Substitutions in a nanobody against a monooxygenase reductase component

The target was the reductase component of 3-hydroxy-9,10-secoandrosta-1,3,5(10)-triene-9,17-dione monooxygenase from Chloroflexota.

Target sequence: MDNALKKTVLRLFTYGLYAATTKQGDDVGVMTVNWLTQCSFDPPLLALAVEADSHSRQVIEASGTFALNLYESGQRELAGSLGRTFRKHPEKITEVAWQPGPATGSPLLENALGWVECKVTSSLPTGDHILFVAEVVEAGLNREGVPLTLKETGFKYAG

Starting nanobody, numbered sequentially along the chain: QVQLVETGGGLVQPGGSLRLSCAASGFTFSYALMGWARQVPGKGLEWVSYINVGGDTEYQSSVKGRFTISRDNAKSTVYLQMNSLKPEDTAVYYCARGPISAFEPDDLDNYDDWGQGTQVTVSS

Predicted complex (target, then binder):
Amino acid sequence: MDNALKKTVLRLFTYGLYAATTKQGDDVGVMTVNWLTQCSFDPPLLALAVEADSHSRQVIEASGTFALNLYESGQRELAGSLGRTFRKHPEKITEVAWQPGPATGSPLLENALGWVECKVTSSLPTGDHILFVAEVVEAGLNREGVPLTLKETGFKYAG
Amino acid sequence: QVQLVETGGGLVQPGGSLRLSCAASGFTFSYALMGWARQVPGKGLEWVSYINVGGDTEYQSSVKGRFTISRDNAKSTVYLQMNSLKPEDTAVYYCARGPISAFEPDDLDNYDDWGQGTQVTVSS
């Protein structure tokens, strides 16, 4: 397999861009993610791949819950800021306004277009990531707008 | 325990070349974003170059075309080939390790682990 061609093709897929948030007691995780798909209508399931070596992965495993907050077009800098590592920026969540979600307590970002709260039903190690399968248990919309895509940002988190 | 050890620094005349090496241990090297940064005298730490797990490279504009980053996953080593060196390149050069991927790999805030540095001096 030609590695340059593989990278080119994998980067042709359309990716959204989201803030995954999670909370267990006082322990809060936030990270920018893009490896997300719906994988069932009934129950309404999502599959989210999260870096195995991340703070948010640990908090998701402890709480069994997370939220996905949809970035709006033009929020590249916010997505980049929340995509920094927790070890360097444990204070990331304090840089944004949020409220606890009614179903899971997961942080819901006020600047997001909308959000879903999720309860993990299973997980699978996928090498450098953990794939969480989770049921959507609540949803909300803060405003109408155009969702942010990975393509708009120029970020290269695929390949 | 993550360790990054830089070697290959030294004194060189303008126009000369050096090759820096960074030997890595304590993590799965092939799963890491690797980068170089430098501490120029009287300035802060600045990003120089990165190479991600897919082999994509980028360079600070002042070194592009003169510096080449590469990696050897079998040896857990990242390299910086520095050609056409200028006095402005005088700095302590640091190797850095980041996550499997980063949305902004040219931002030093995405690098978790750092080496001790190696001095590069470009002087007549």
């Amino acid at each position: 397999m030609d590695n340059a061609l593989k990278k080119t093709v994998l980067r042709l897929f359309t990716y959204g861009l989201y803030a995954a948030t999670t909370k267990q007691g006082d322990d809060v995780g936030v990270m920018t993610v893009n490896w997300l798909t719906q994988c069932s209508f009934d129950p309404p399931l999502l599959a989210l791949a999260v870096e195995a070596d991340s703070h948010s992965r640990q908090v998701i495993e402890a709480s069994g819950t997370f939220a996905l907050n949809l970035y709006e077009s033009g929020q590249r800098e916010l997505a980049g800021s929340l995509g920094r590592t927790f070890r360097k920026h444990p204070e990331k969540i304090t840089e944004v306004a949020w409220q606890p979600g009614p179903a899971t307590g997961s942080p819901l970002l006020e600047n997001a277009l909308g959000w879903v709260e999720c309860k993990v039903t299973s997980s699978l190690p996928t090498g450098d990531h953990i794939l969480f399968v989770a049921e959507v248990v609540e949803a909300g919309l803060n405003r109408e707008g155009v969702p942010l895509t990975l393509k708009e940002t120029g970020f290269k988190y695929a390949g | 325990q993550v360790q990054l050890v830089e070697t290959g620094g030294g004194l060189v005349q303008p126009g000369g070349s050096l090759r820096l090496s960074c030997a890595a241990s304590g993590f799965t090297f092939s799963y890491a974003l690797m980068g170089w940064a430098r501490q120029v005298p009287g300035k802060g730490l600045e990003w120089v170059s990165y190479i991600n797990v897919g082999g994509d490279t980028e360079y600070q504009s002042s070194v592009k075309g003169r510096f080449t980053i590469s990696r050897d996953n079998a040896k857990s080593t990242v390299y910086l080939q520095m050609n056409s060196l200028k006095p402005e390149d005088t700095a302590v050069y640091y190797c850095a390790r980041g996550p499997i991927s980063a949305f902004e790999p040219d931002d030093l805030d995405n690098y978790d682990d750092w080496g001790q540095g190696t001095q590069v001096t470009v002087s007549s």

All structures were computed models, and all binding outcomes were predictions drawn from them rather than measurements.

When introduced into the starting binder, E to G at position 104 impaired predicted binding. In CDR3, the glutamate had formed a salt bridge with the target's R76 and rested against its G80 and F155. The mutant could not be placed reliably, probably because glycine supplied neither the charge nor the packing surface.

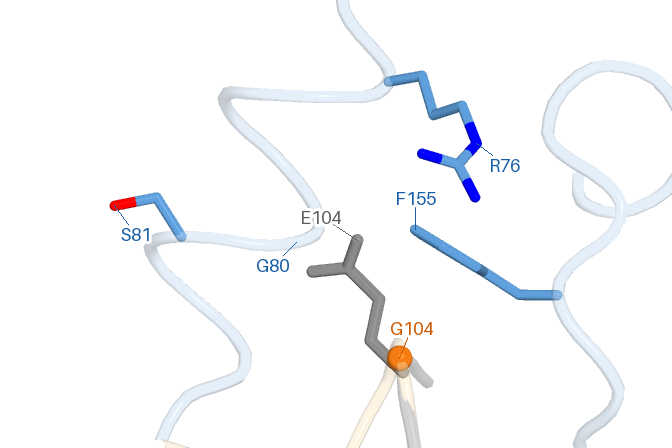
E to G at position 104, with the old side chain in gray, the new residue in orange and target residues R76, G80, S81 and F155 in blue. Here and below, any dashes link polar atoms that lie close in one sampled model; a bond that most other predictions lack is treated as absent in the text.

Following substitution of G to Y at position 54, in CDR2, the complex showed weaker predicted binding. The glycine backbone had hydrogen-bonded to the target's K7. Tyrosine may have disturbed that bond without adequate compensation, but the model was too uncertain to tell.

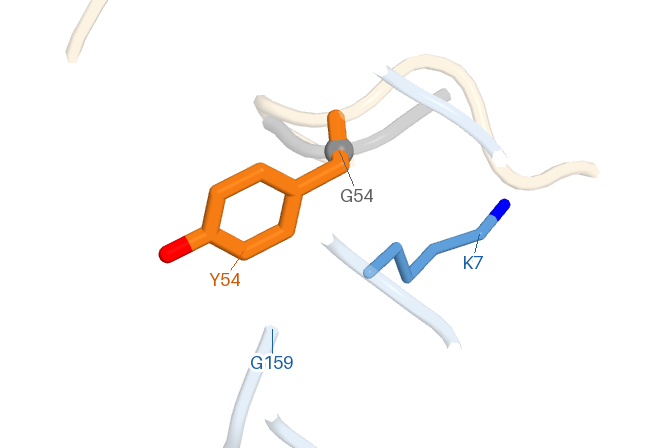
G to Y at position 54, with target residues K7 and G159.

With D to Y at position 112, in CDR3, the binder was expected to bind about as tightly, and the substitution was not kept. Tyrosine preserved packing against the target's T85 and R87 but lost the hydrogen bond to T85. Binder D109 also lost its salt bridge to target R84, while binder Y111 gained a backbone hydrogen bond to target K88, perhaps offsetting the losses.

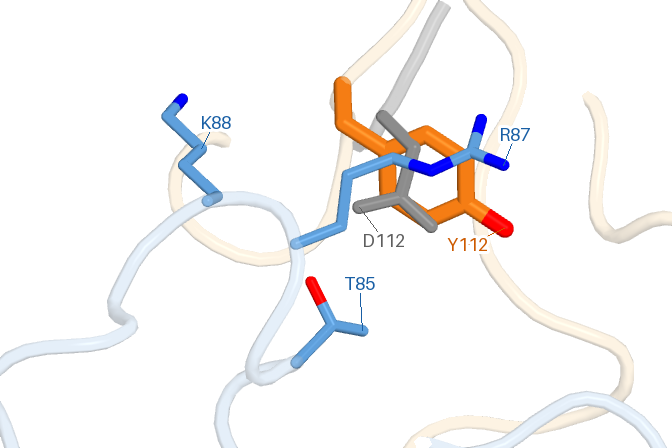
D to Y at position 112, with target residues T85, R87 and K88.

Introducing F to M at position 103, in CDR3, had little effect on predicted binding, so phenylalanine stayed. Its ring had occupied a largely hydrophobic pocket formed by target L17, T32, V33, N34, L150, F155 and Y157. Methionine reached only T32, F155 and Y157. New contacts may have compensated: binder Y31 and I100 met target G127 and H129, respectively, and binder S101 hydrogen-bonded to target E51.

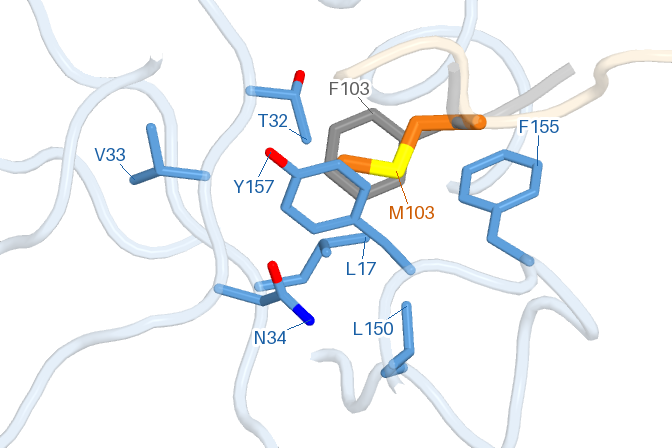
F to M at position 103, with target residues including L17, T32, F155 and Y157.

After substitution of D to G at position 109, in CDR3, predicted binding improved, and this mutant became the best design so far. The aspartate had lain against target R84 and H89, forming a salt bridge with the former and a hydrogen bond with the latter. Glycine made a backbone hydrogen bond to H89, while binder D107 took over the salt bridge. Removing the side chain may have let the loop settle more comfortably.

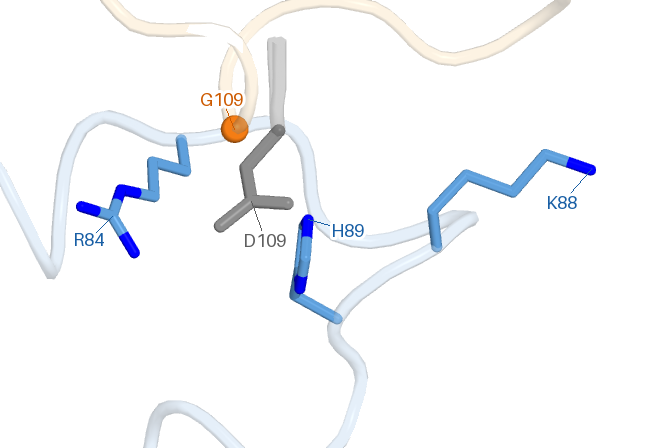
D to G at position 109, with target residues R84, K88 and H89.

With F to I at position 103, the binder was expected to bind far less tightly than the best design so far. No dependable arrangement emerged to replace the ring's contacts in the target pocket. Isoleucine is hydrophobic too, but it branches next to the backbone and probably could not fit where a flat ring or flexible methionine did.

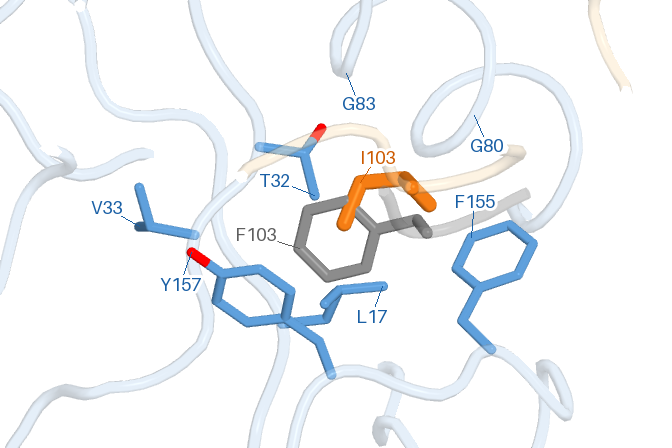
F to I at position 103, with target residues including L17, T32, V33, F155 and Y157.

When introduced into CDR3, N to D at position 110 impaired predicted binding. The asparagine had only grazed target G83, R84 and T85, and the mutant's placement was uncertain. These faint contacts did not explain the loss.

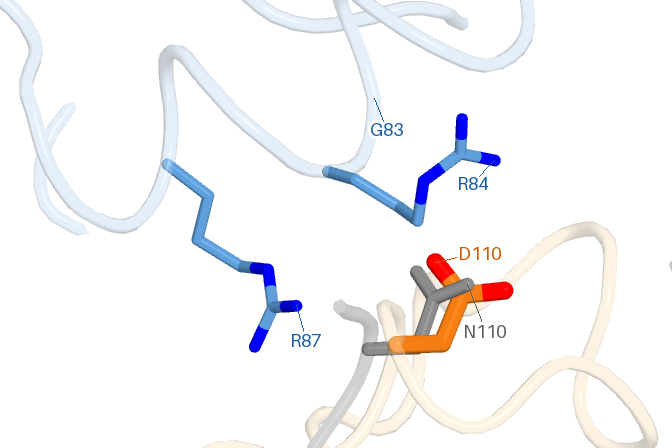
N to D at position 110, with target residues G83, R84 and R87.

Following P to N at position 99, also in CDR3, computed binding weakened. Both residues lay against target T85, and the mutant even added hydrogen bonds from binder S101 to target E51 and packing of binder Y31 against target G127. The contacts thus did not account for the result, which may have reflected the loss of proline's restraint on the loop.

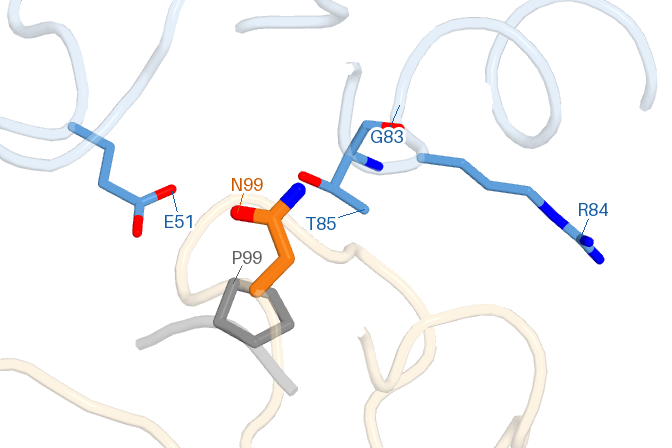
P to N at position 99, with target residues E51, G83, R84 and T85.

With F to L at position 103, the binder was expected to bind less tightly. The ring had spanned the pocket from target L17 to Y157, whereas the mutant gave no trustworthy complex. Leucine branches farther from the backbone than isoleucine and cost less, suggesting that the pocket discriminated by shape as well as hydrophobicity.

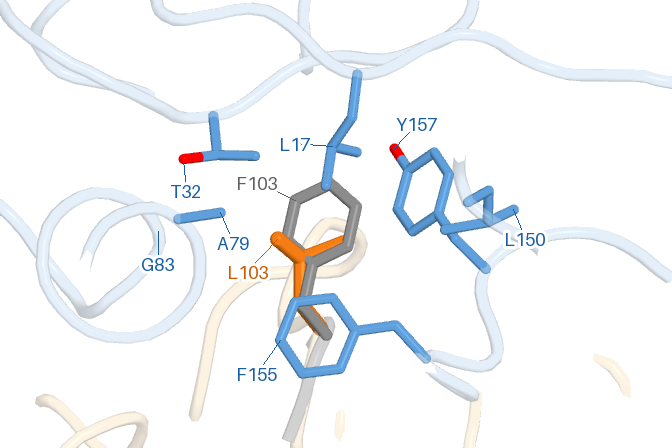
F to L at position 103, with target residues including L17, T32, L150, F155 and Y157.

Introduced into CDR1, Y to R at position 31 improved predicted binding and was carried forward alongside G109. Tyrosine had made no consistent target contact in the best design so far, while arginine came just within reach of target D128. Opposite charges attract without close packing, which may explain the benefit from so light a contact.

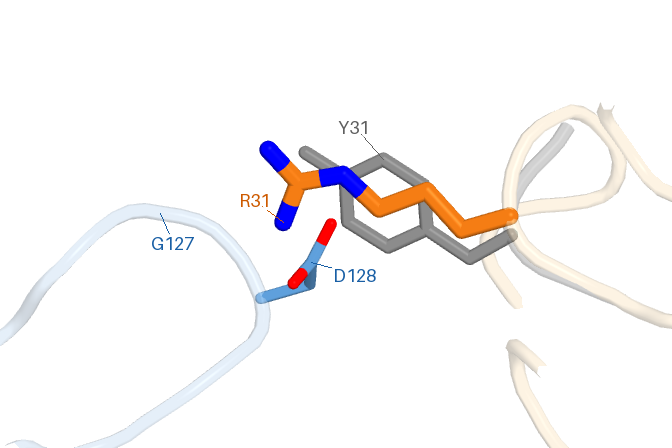
Y to R at position 31, with target residues G127 and D128.

After D to P at position 107, in CDR3, the complex showed greatly impaired predicted binding. The aspartate had formed a salt bridge with target R84, and the mutant could not be positioned with confidence. Proline removed the charge and restricted the backbone, so a distorted loop may have contributed to the loss.

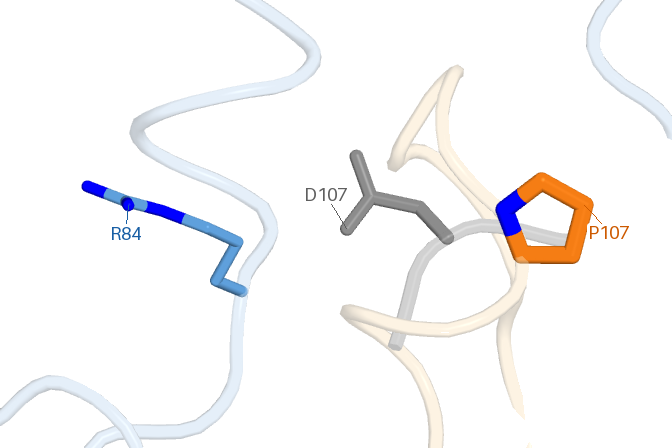
D to P at position 107, with target residue R84.

With D to R at position 106, in CDR3, the binder was expected to bind more tightly, and the substitution was kept. The aspartate had lacked a stable target partner. Arginine sat near target R76, a pairing of like charges that did not explain the gain. Binder D112, however, acquired a backbone hydrogen bond to target R87, suggesting an indirect effect through loop shape.

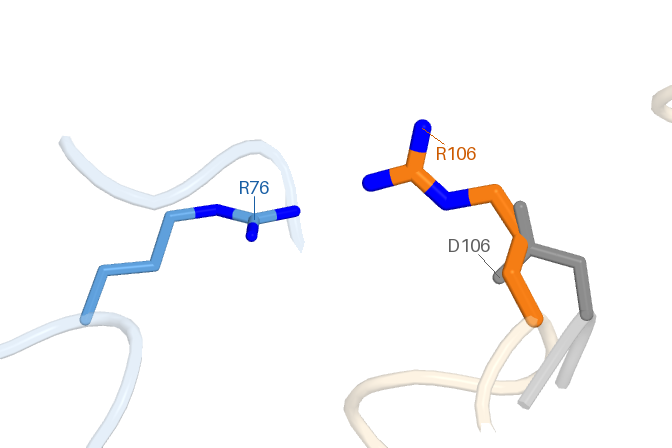
D to R at position 106, with target residue R76.

When introduced into CDR2, N to D at position 52 left predicted binding about the same and was not retained. A marginal contact with target R11 became a salt bridge, and binder D112 gained a backbone hydrogen bond to target K88. The cost of stripping water from the charged groups may have cancelled the added attraction.

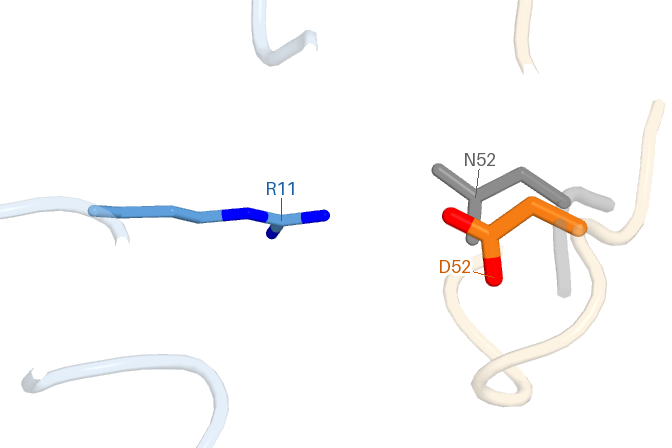
N to D at position 52, with target residue R11.

Following G to W at position 54, predicted binding improved, making this mutant the best design so far. In place of glycine's backbone hydrogen bond to target K7, tryptophan packed against target K7, A158 and G159 and hydrogen-bonded to the G159 backbone. This apparently outweighed the loss of the salt bridge between binder D107 and target R84. The broad indole and its NH donor may have suited the site better than tyrosine, although tyrosine had been tried in a different binder background.

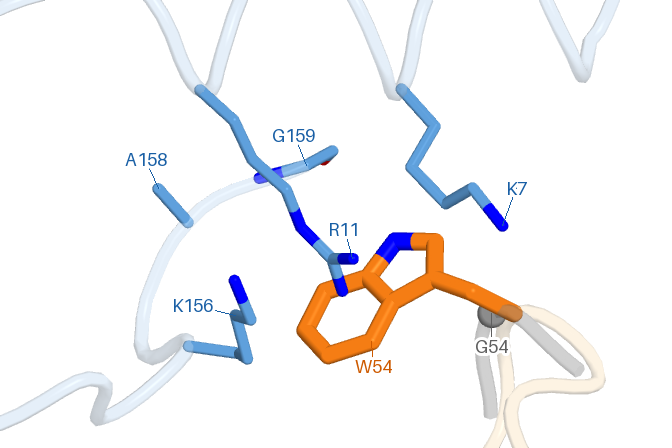
G to W at position 54, with target residues including K7, A158 and G159.

With G to D at position 109, restoring the starting residue, the binder was expected to bind far less tightly, and glycine stayed. By this stage the glycine backbone was hydrogen-bonded to target T85, including to its main chain. Aspartate traded this for its former packing, salt bridge and hydrogen bond at target R84 and H89. Close backbone approach appeared to be worth more than those contacts.

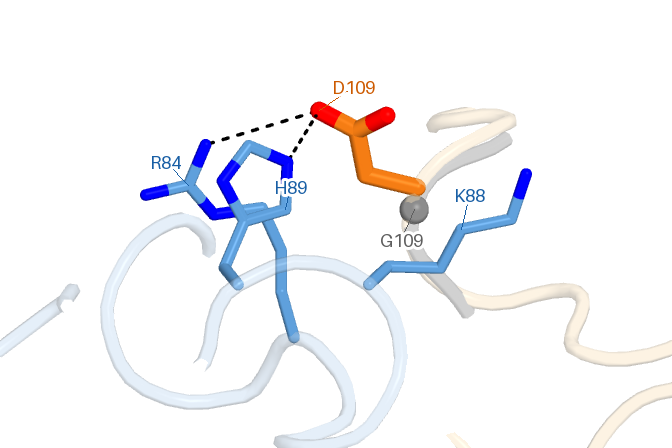
G to D at position 109, with target residues R84, K88 and H89.

The best design overall combined Y to R at position 31, G to W at position 54, D to R at position 106 and D to G at position 109. It ranked far above the start in predicted binding, and its interface was modelled with confidence.

Final sequence: QVQLVETGGGLVQPGGSLRLSCAASGFTFSRALMGWARQVPGKGLEWVSYINVWGDTEYQSSVKGRFTISRDNAKSTVYLQMNSLKPEDTAVYYCARGPISAFEPRDLGNYDDWGQGTQVTVSS

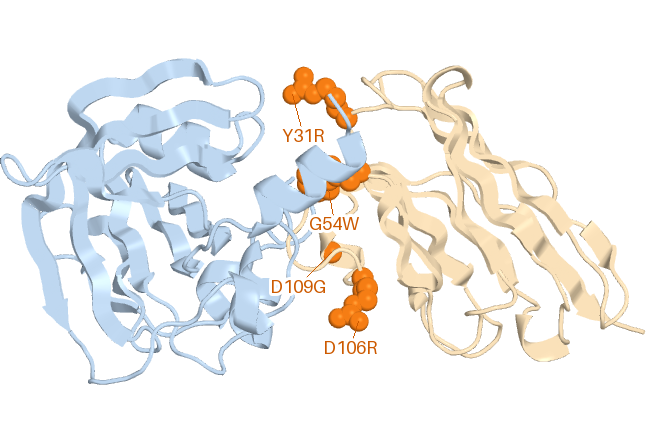
The final complex, with the target in pale blue, the binder in pale orange and side chains that differ from the start as orange spheres.

The predictions favored a binder anchored through CDR3, with phenylalanine at position 103 in the target's hydrophobic pocket and methionine a tolerated alternative. Around it they favored glutamate at 104 to pair with target R76, proline at 99, asparagine at 110, aspartate at 107 beside target R84, and glycine at 109 for backbone bonding to target T85. Arginine was preferred at 106, for unclear reasons. Outside CDR3, they favored tryptophan at 54 against the target's C-terminus and arginine at 31, which formed a salt bridge with target D128 in the final model. Binder D56 and D113, never varied, supplied acidic partners for target K7 and R11 and for target R87, respectively.

The predictions argued against branched aliphatic side chains at binder position 103, glycine at 104, proline at 107, aspartate at 109 or 110, asparagine at 99 and, at least in the starting background, tyrosine at 54. Although the target site was rich in basic residues, adding acidic side chains brought no predicted gain, and charge pairing seemed useful only where the shape of the loop accommodated it.